# Fitting a helical minibinder to MraZ

The site considered here on MraZ, a transcriptional regulator from Bacteroidota, poses a problem of mixed chemistry. Its strands and loops place lysines and arginines beside acidic groups, nonpolar side chains and exposed backbone. A binder must displace water from this surface and make up for the interactions that the water provided.

Target sequence: MVKFIGEYTAKVDDKGRLILPSPFKAAILPGGDLRLVIKKDLFSDCLEMYTYEEWAKESEQVKSRLNFFNRDHSRFWREYMRDRATVEPDEKLGRISVPKRLLEQIGVGKEVVFAGNDHKIEIWAKEAFDNNKLNDSDYLTLAENILG

The binder has 71 residues and meets the target with two helices.

Starting sequence: GLEEVKAEIDRLEPILQRLQARLDYLEENASSREERAEYKRLTERFYEIAYRLFRLDDIREELEAEIRENQ

In silico complex, binder last:
């Protein structure tokens, strides 16, 4: 299982192209499948990026709970699949082309942060990432509520 | 032309790879003011070269498509 840890600032060009941080490229390269699946997170102002293998595992678990003869289940699945994109970093530079509409959904200007989140990578506009930090008191409270 | 574009790509790619290797080293090991200044300077140069390579790659693709259409 590939894991992503670390936070890396990167610049984006006028066509939405980015360079995947070197540690993240090194993490996925041995698996041989460099495809990454991207979608905006439902709750946060970031994009989520998964290896194709990890996305396939998670999506199959979701799909297995669905009855496609049920209208609500079919409607859910359509939205679950909506606006996903696949990108592939090149082996030499780690260049990925993120659709501009996805970058616009999270308010990206000229800089992003790639943030490792264990099994996935998050992409944030730089300012949004910095502004989304919990102070130590709120973080401690949240941790006590969850972990007790 | 196409051959000139390919030659410039071939020249710049190893330069970018060496910059990446130095930046990776500095990311883990920089401690002095001089090393932090080097990191900032090399980061700017890295992106200058990377964006030039992106533009060259776009031009190469256009020239290759033109050649195929003229056959």
């Amino acid at each position: 299982m590939v894991k992503f840890i670390g936070e890396y600032t990167a610049k984006v060009d006028d066509k939405g192209r980015l360079i995947l941080p070197s540690p993240f490229k090194a993490a996925i390269l041995p698996g041989g499948d460099l495809r990454l699946v991207i979608k905006k997170d439902l709750f946060s102002d970031c994009l989520e990026m998964y290896t194709y293998e990890e996305w396939a595992k998670e999506s199959e678990q979701v799909k297995s709970r669905l009855n496609f003869f049920n209208r609500d289940h079919s409607r859910f699945w359509r939205e679950y699949m909506r606006d996903r994109a696949t990108v592939e970093p090149d082996e030499k530079l780690g260049r990925i082309s993120v659709p501009k509409r996805l970058l616009e959904q999270i308010g990206v200007g000229k800089e992003v942060v790639f943030a490792g989140n264990d099994h996935k990578i998050e992409i944030w506009a730089k300012e949004a990432f910095d502004n989304n930090k919990l102070n130590d008191s709120d973080y401690l409270t949240l941790a006590e509520n969850i972990l007790g | 032309g196409l051959e000139e574009v390919k030659a410039e790509i071939d020249r710049l790619e190893p330069i970018l790879q060496r910059l990446q290797a130095r930046l990776d080293y500095l990311e883990e090991n920089a401690s002095s003011r001089e090393e932090r200044a080097e990191y900032k300077r090399l980061t700017e140069r890295f992106y200058e070269i990377a964006y030039r390579l992106f533009r060259l790659d776009d031009i190469r693709e256009e020239l290759e498509a033109e050649i195929r259409e003229n056959q």

All structures and binding changes described here are computational predictions, not experimental observations.

In the starting design, the first helix offers Glu13 to the target's Lys92, Leu16 to its Leu93 and Asp24 to its Ser22. On the second helix, Phe46, Tyr47, Tyr51, Leu53 and Phe54 lie against MraZ, while Glu44, Asp57 and Asp58 form salt bridges with it.

## Aspartate in place of Glu48, methionine in place of Ile67

Measured against the starting design, the predicted binding outcome for this pair is a wash. Neither position keeps in touch with the target, before or after, which probably explains why a shorter acid and a more flexible nonpolar chain matter so little. The starting design stays.

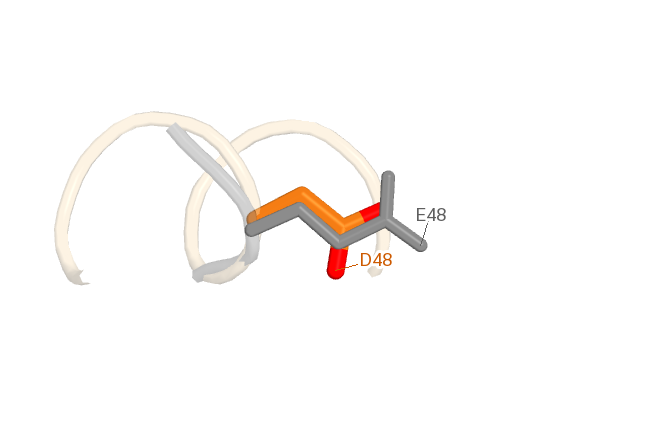
Aspartate in place of Glu48, with no target residue near enough to draw; close-ups show old side chains in gray, new ones in orange and target residues in blue. Throughout, dashed lines are the polar contacts of just the one model drawn; the description keeps to bonds found in a majority of the models.

## Tryptophan in place of Tyr47, aspartate in place of Phe54

Should these mutations be made, recognition of the target is predicted to deteriorate sharply. Tyr47 rests against the target's Ala10 and Lys11, and Phe54 against its Arg17, Ile19 and Arg95. The variant cannot be placed reliably, so its contacts are unknown. Burying a charge where a ring sat may be costly, or tryptophan may be too bulky, but the effects cannot be separated. Both mutations are dropped.

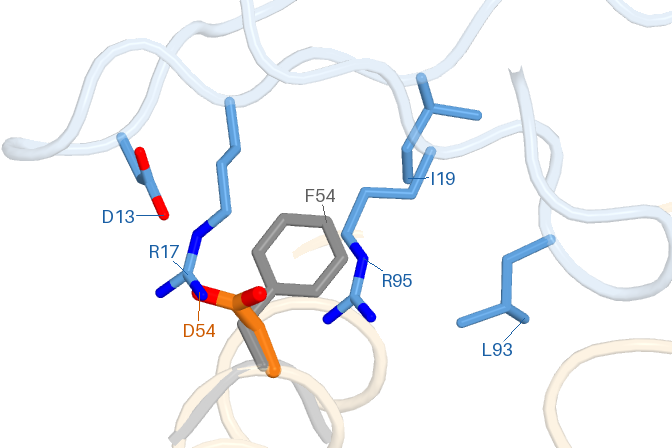
Aspartate in place of Phe54, overlaid on the earlier design's pose, with the target's Asp13, Arg17, Ile19, Leu93 and Arg95.

## Leucine in place of Glu13, tyrosine in place of Gln17

Here the two mutations raise predicted binding. Leu13 trades a salt bridge with the target's Lys92 for packing against it. Gln17 only grazes that lysine, whereas Tyr17 lies against it and hydrogen-bonds to its backbone. Elsewhere, the binder's Phe54 takes over from Leu16 in touching the target's Leu93, and Tyr51 loses its hydrogen bond to the backbone of the target's Lys11.

Lysine has a long hydrocarbon stem, and enclosing it may be worth more than an exposed charge pair. Neither mutation can be credited alone, and both enter the best design so far.

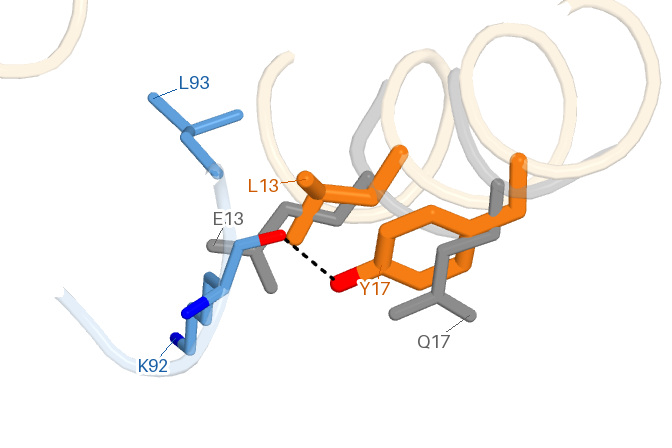
Leucine in place of Glu13 and tyrosine in place of Gln17, with the target's Lys92 and Leu93.

## Arginine in place of Asp58

Relative to the best design so far, the computed outcome is a large loss. Asp58 forms salt bridges with the target's Lys15 and Arg17. The variant yields no trustworthy bound arrangement, but repulsion is a reasonable inference when a positive side chain faces positive partners. Asp58 stays.

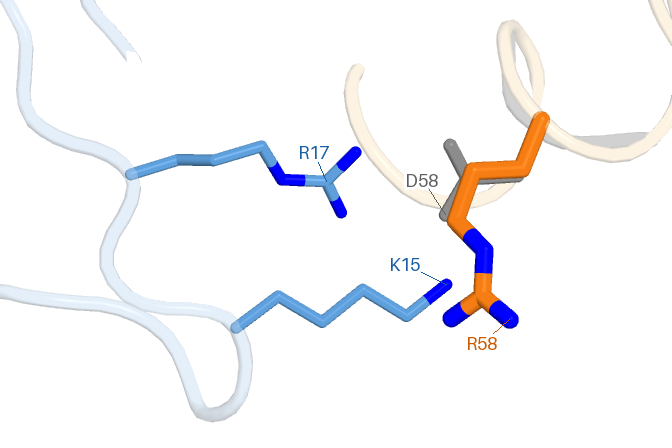
Arginine in place of Asp58, overlaid on the earlier design's pose, with the target's Lys15 and Arg17.

## Phenylalanine in place of Gln20

With this mutation, recognition is expected to deteriorate greatly. Gln20 hydrogen-bonds to the target's Ser22, which a phenyl ring cannot do in the same way. The ring may also crowd the interface, although the variant's position on MraZ is too uncertain to tell. Gln20 is retained.

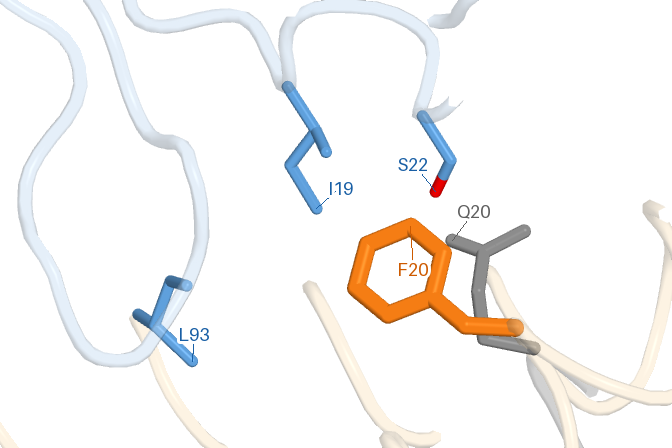
Phenylalanine in place of Gln20, with the target's Ile19, Ser22 and Leu93.

## Histidine in place of Glu27

Here histidine raises modelled binding. Like glutamate, it sits against the target's Tyr8, but it adds a hydrogen bond to the backbone of the target's Glu7. Histidine can donate a hydrogen bond where a carboxylate can only accept one, which may suit this strand.

Other contacts shift too: the binder's Asp24 replaces Gln20 as hydrogen-bond partner of the target's Ser22, and Glu44 regains its salt bridge to the target's Lys11. His27 is carried forward.

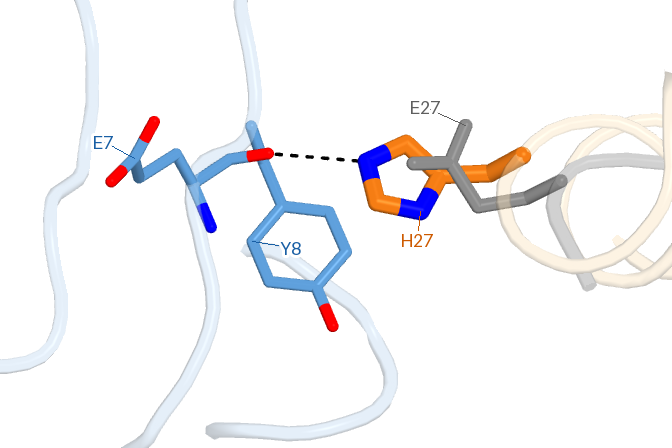
Histidine in place of Glu27, with the target's Glu7 and Tyr8.

## Tryptophan in place of Leu53

Against the best design so far, the predicted result is a wash. Leu53 touches the target's Leu93, and tryptophan reaches its Lys92 as well. The binder's Leu13 and Leu16 gain contact with that leucine, but Phe54 loses it, and Gln20 leaves the target's Ser22. These changes may simply cancel. Leu53 stays.

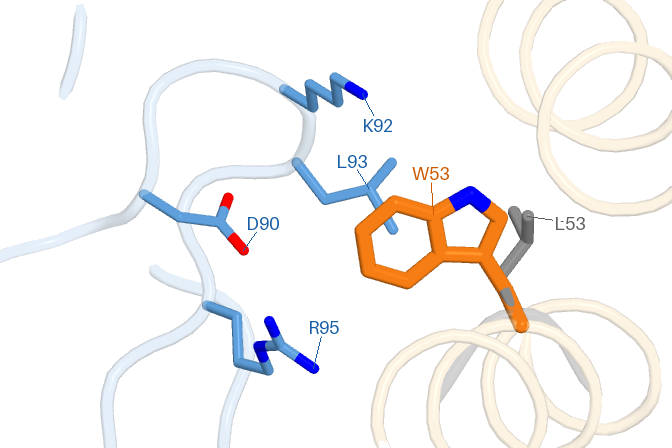
Tryptophan in place of Leu53, with the target's Asp90, Lys92, Leu93 and Arg95.

## Phenylalanine in place of Tyr51

Should this mutation be made, recognition is predicted to improve. Tyr51 hydrogen-bonds to the backbone of the target's Val12 and leans on its Asp13. Without the hydroxyl, the ring packs along the target's Lys11, Val12 and Asp13.

A hydroxyl must shed water to enter an interface, and its new hydrogen bond does not always repay the cost. That may be the case here, with the plain ring also fitting the strand better. Phe51 joins the best design so far.

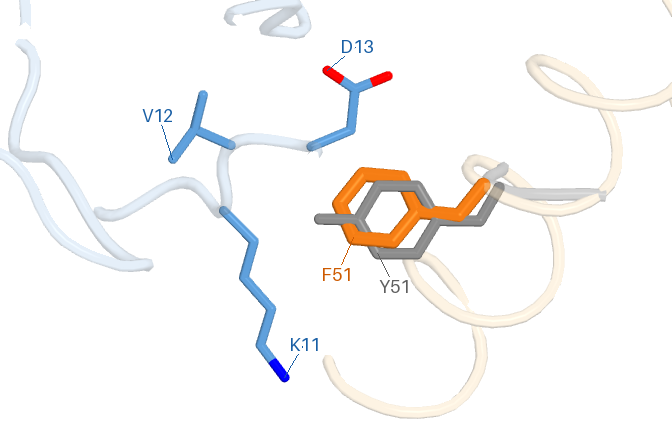
Phenylalanine in place of Tyr51, with the target's Lys11, Val12 and Asp13.

## Asparagine in place of Asp24, glutamate in place of Phe54

Here the pair lowers predicted binding steeply. Asn24 preserves the hydrogen bond to the target's Ser22. Phe54 spans the target's Asp13, Arg17, Ile19, Leu93 and Arg95, whereas glutamate touches only Asp13 and Arg95 and brings its negative charge close to that aspartate. The binder's Phe46 also loses the target's Ile19, though Asp58 gains a salt bridge to the target's Arg95.

Lost packing and repulsion at position 54 are the likelier cause, but neither mutation is tested alone. Both are discarded.

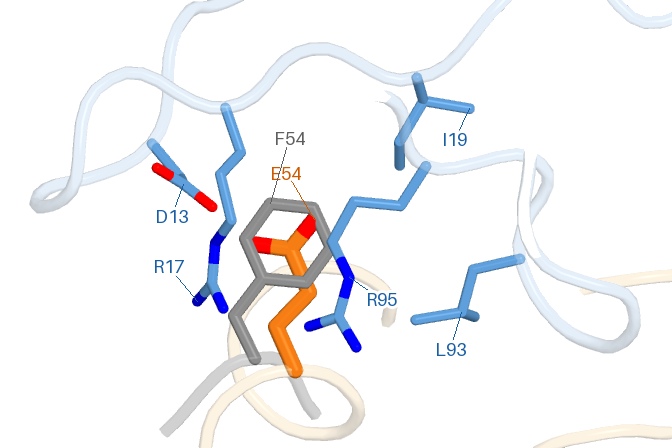
Glutamate in place of Phe54, with the target's Asp13, Arg17, Ile19, Leu93 and Arg95.

## Lysine in place of Tyr47, phenylalanine in place of Leu53

The computed outcome, compared with the best design so far, is a large loss. Tyr47 covers the target's Ala10 and Lys11, while lysine touches only Lys11, itself positively charged. Phe53 keeps leucine's contact with the target's Leu93, which the binder's Leu16 gains and Phe54 loses. Since position 53 tolerates tryptophan, suspicion falls on Lys47, without proof. Neither mutation is kept.

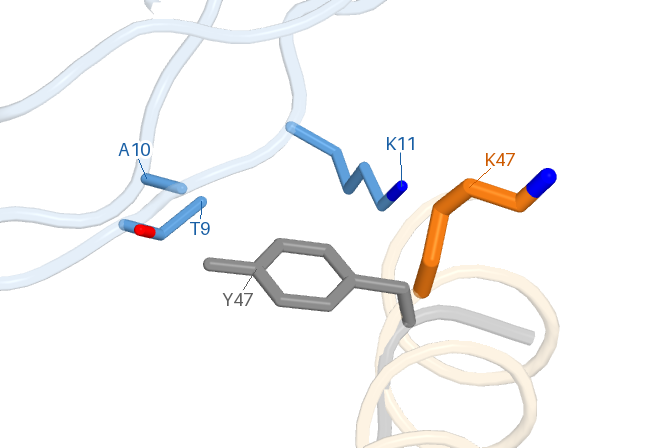
Lysine in place of Tyr47, with the target's Thr9, Ala10 and Lys11.

## Valine in place of Leu53

With valine, recognition is expected to continue about unaltered. The smaller side chain still reaches the target's Leu93, now joined by the binder's Leu13 and Leu16. Asp57 gains a salt bridge to the target's Lys92, and Gln20 slips off the target's Ser22. Neighbours seem able to adjust to different sizes at this position. Leu53 remains.

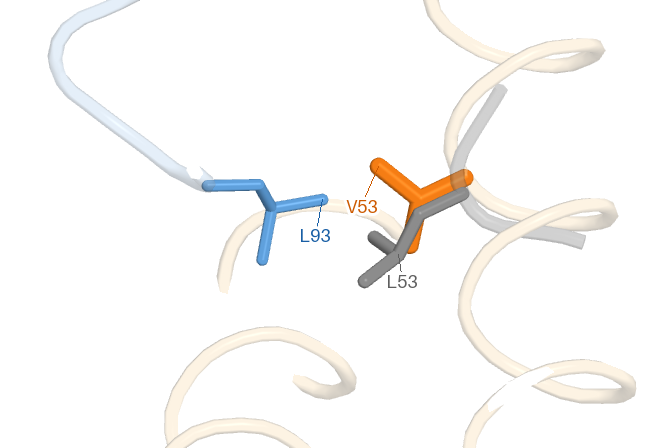
Valine in place of Leu53, with the target's Leu93.

## Tyrosine in place of Asp58

Here tyrosine greatly lowers modelled binding. The salt bridges to the target's Lys15 and Arg17 disappear, and the ring finds no lasting contact. Tyrosine is neutral, so losing the acid appears costly even without charge repulsion. The mutation is set aside.

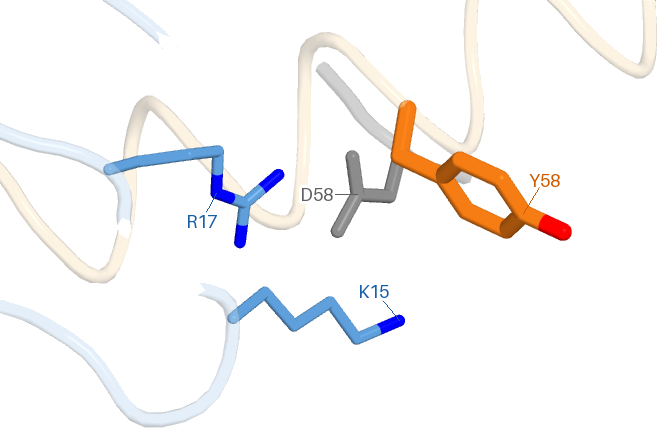
Tyrosine in place of Asp58, with the target's Lys15 and Arg17.

## Serine in place of Asp58

Against the best design so far, the predicted outcome is a loss, though a smaller one than with arginine or tyrosine. Serine hydrogen-bonds to the target's Arg17 but cannot form aspartate's salt bridges with that residue and Lys15. A small polar group apparently recovers part of what the acid provides. Asp58 stays.

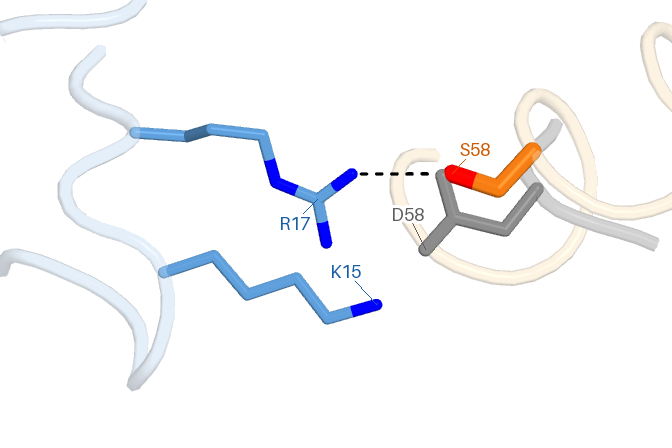
Serine in place of Asp58, with the target's Lys15 and Arg17.

## Alanine in place of Glu34

Should alanine be introduced, predicted recognition remains much the same. Neither side chain engages the target persistently, and both suit a helix, so there is little reason to expect a change. Glu34 is retained.

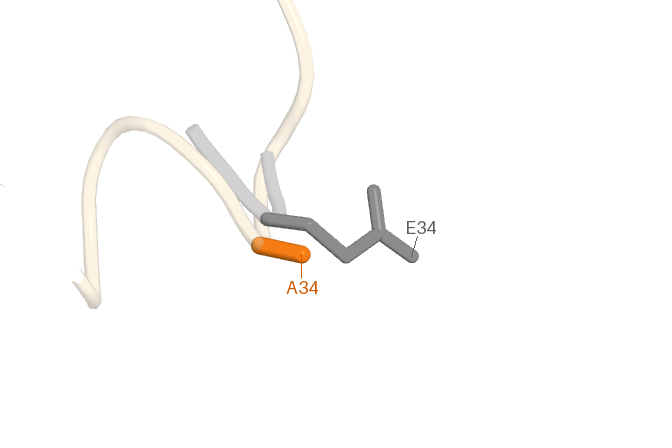
Alanine in place of Glu34, with no target residue close enough to show.

## Methionine in place of Glu44

Here methionine keeps computed binding steady. The salt bridge to the target's Lys11 is lost, and no stable contact replaces it. Salt bridges differ in value, and this one may offer little more than the water around each charge would. The mutation is not adopted.

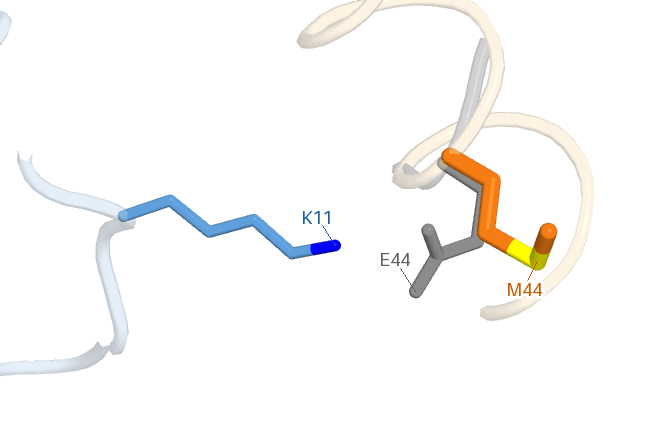
Methionine in place of Glu44, with the target's Lys11.

## Arginine in place of Tyr17

Compared with the best design so far, the modelled outcome is a wash. Arginine gives up tyrosine's packing against the target's Lys92 but preserves the hydrogen bond to its backbone. This suggests that the ring is dispensable when another long donor can reach the backbone. Tyr17 stays.

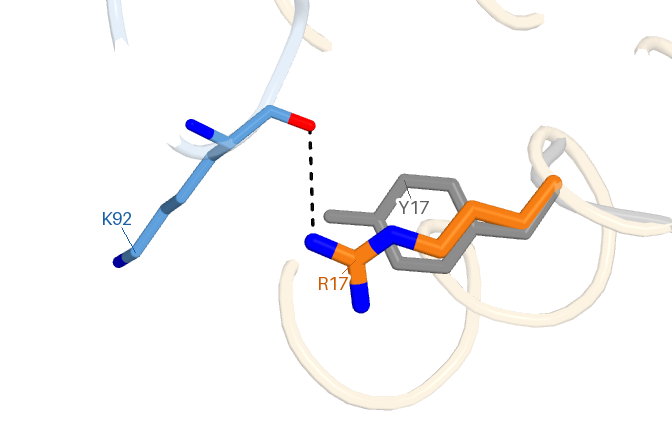
Arginine in place of the binder's Tyr17, with the target's Lys92.

## Phenylalanine in place of Tyr47

With this mutation, recognition is predicted to continue essentially unchanged. Both rings cover the target's Ala10 and Lys11, so the hydroxyl seems to add little. The binder's Glu44 comes near the like-charged Glu111 of the target, with no evident net penalty. Tyr47 remains.

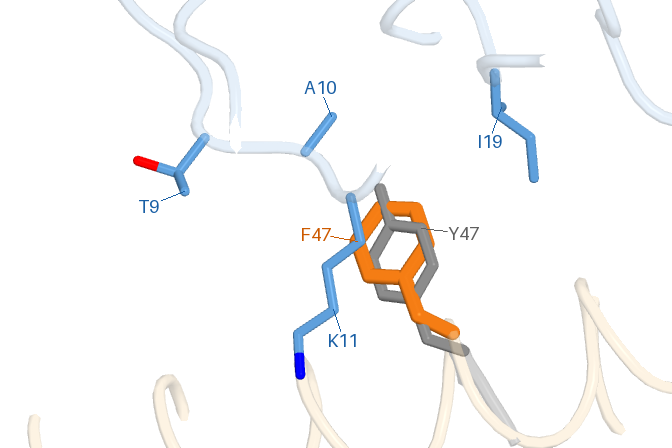
Phenylalanine in place of Tyr47, with the target's Thr9, Ala10, Lys11 and Ile19.

## The resulting design

The best design overall has leucine in place of Glu13, tyrosine in place of Gln17, histidine in place of Glu27 and phenylalanine in place of Tyr51. Its predicted binding is far better than that of the starting design, and its interface is modelled with confidence.

Final sequence: GLEEVKAEIDRLLPILYRLQARLDYLHENASSREERAEYKRLTERFYEIAFRLFRLDDIREELEAEIRENQ

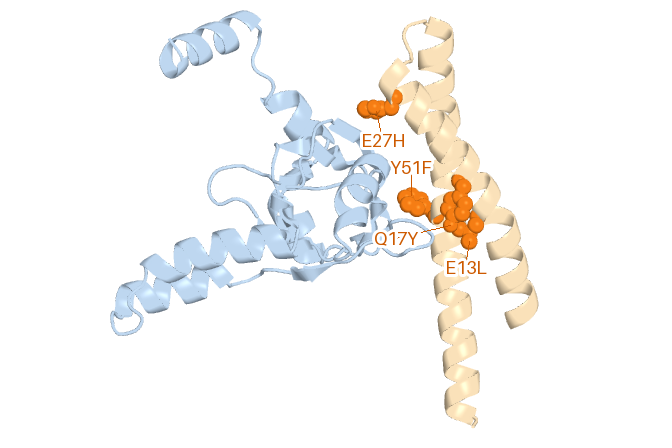
The whole final complex, with MraZ in pale blue, the binder in pale orange and the side chains that differ from the start as orange spheres.

## What MraZ wants from a binder

On the binder's second helix, the predictions favor aromatic rings against the target's strands: phenylalanine at 51 and 54, and tyrosine or phenylalanine at 47. They also favor aspartate at 58, facing the target's Lys15 and Arg17. Phe46 and Asp57 contact the target as well, but are never varied.

On the first helix, they favor Leu13 together with a hydrogen-bond donor at 17 around the target's Lys92, glutamine at 20 beside its Ser22, and histidine at 27 reaching the backbone of its Glu7. There is more freedom at binder position 53, which accepts nonpolar side chains of several sizes, and at 34, 44, 48 and 67.

The predictions argue against removing the acid at 58 or putting a bulky nonpolar ring at 20. They also caution against charged replacements for the rings at 47 and 54, although that evidence comes only from paired mutations.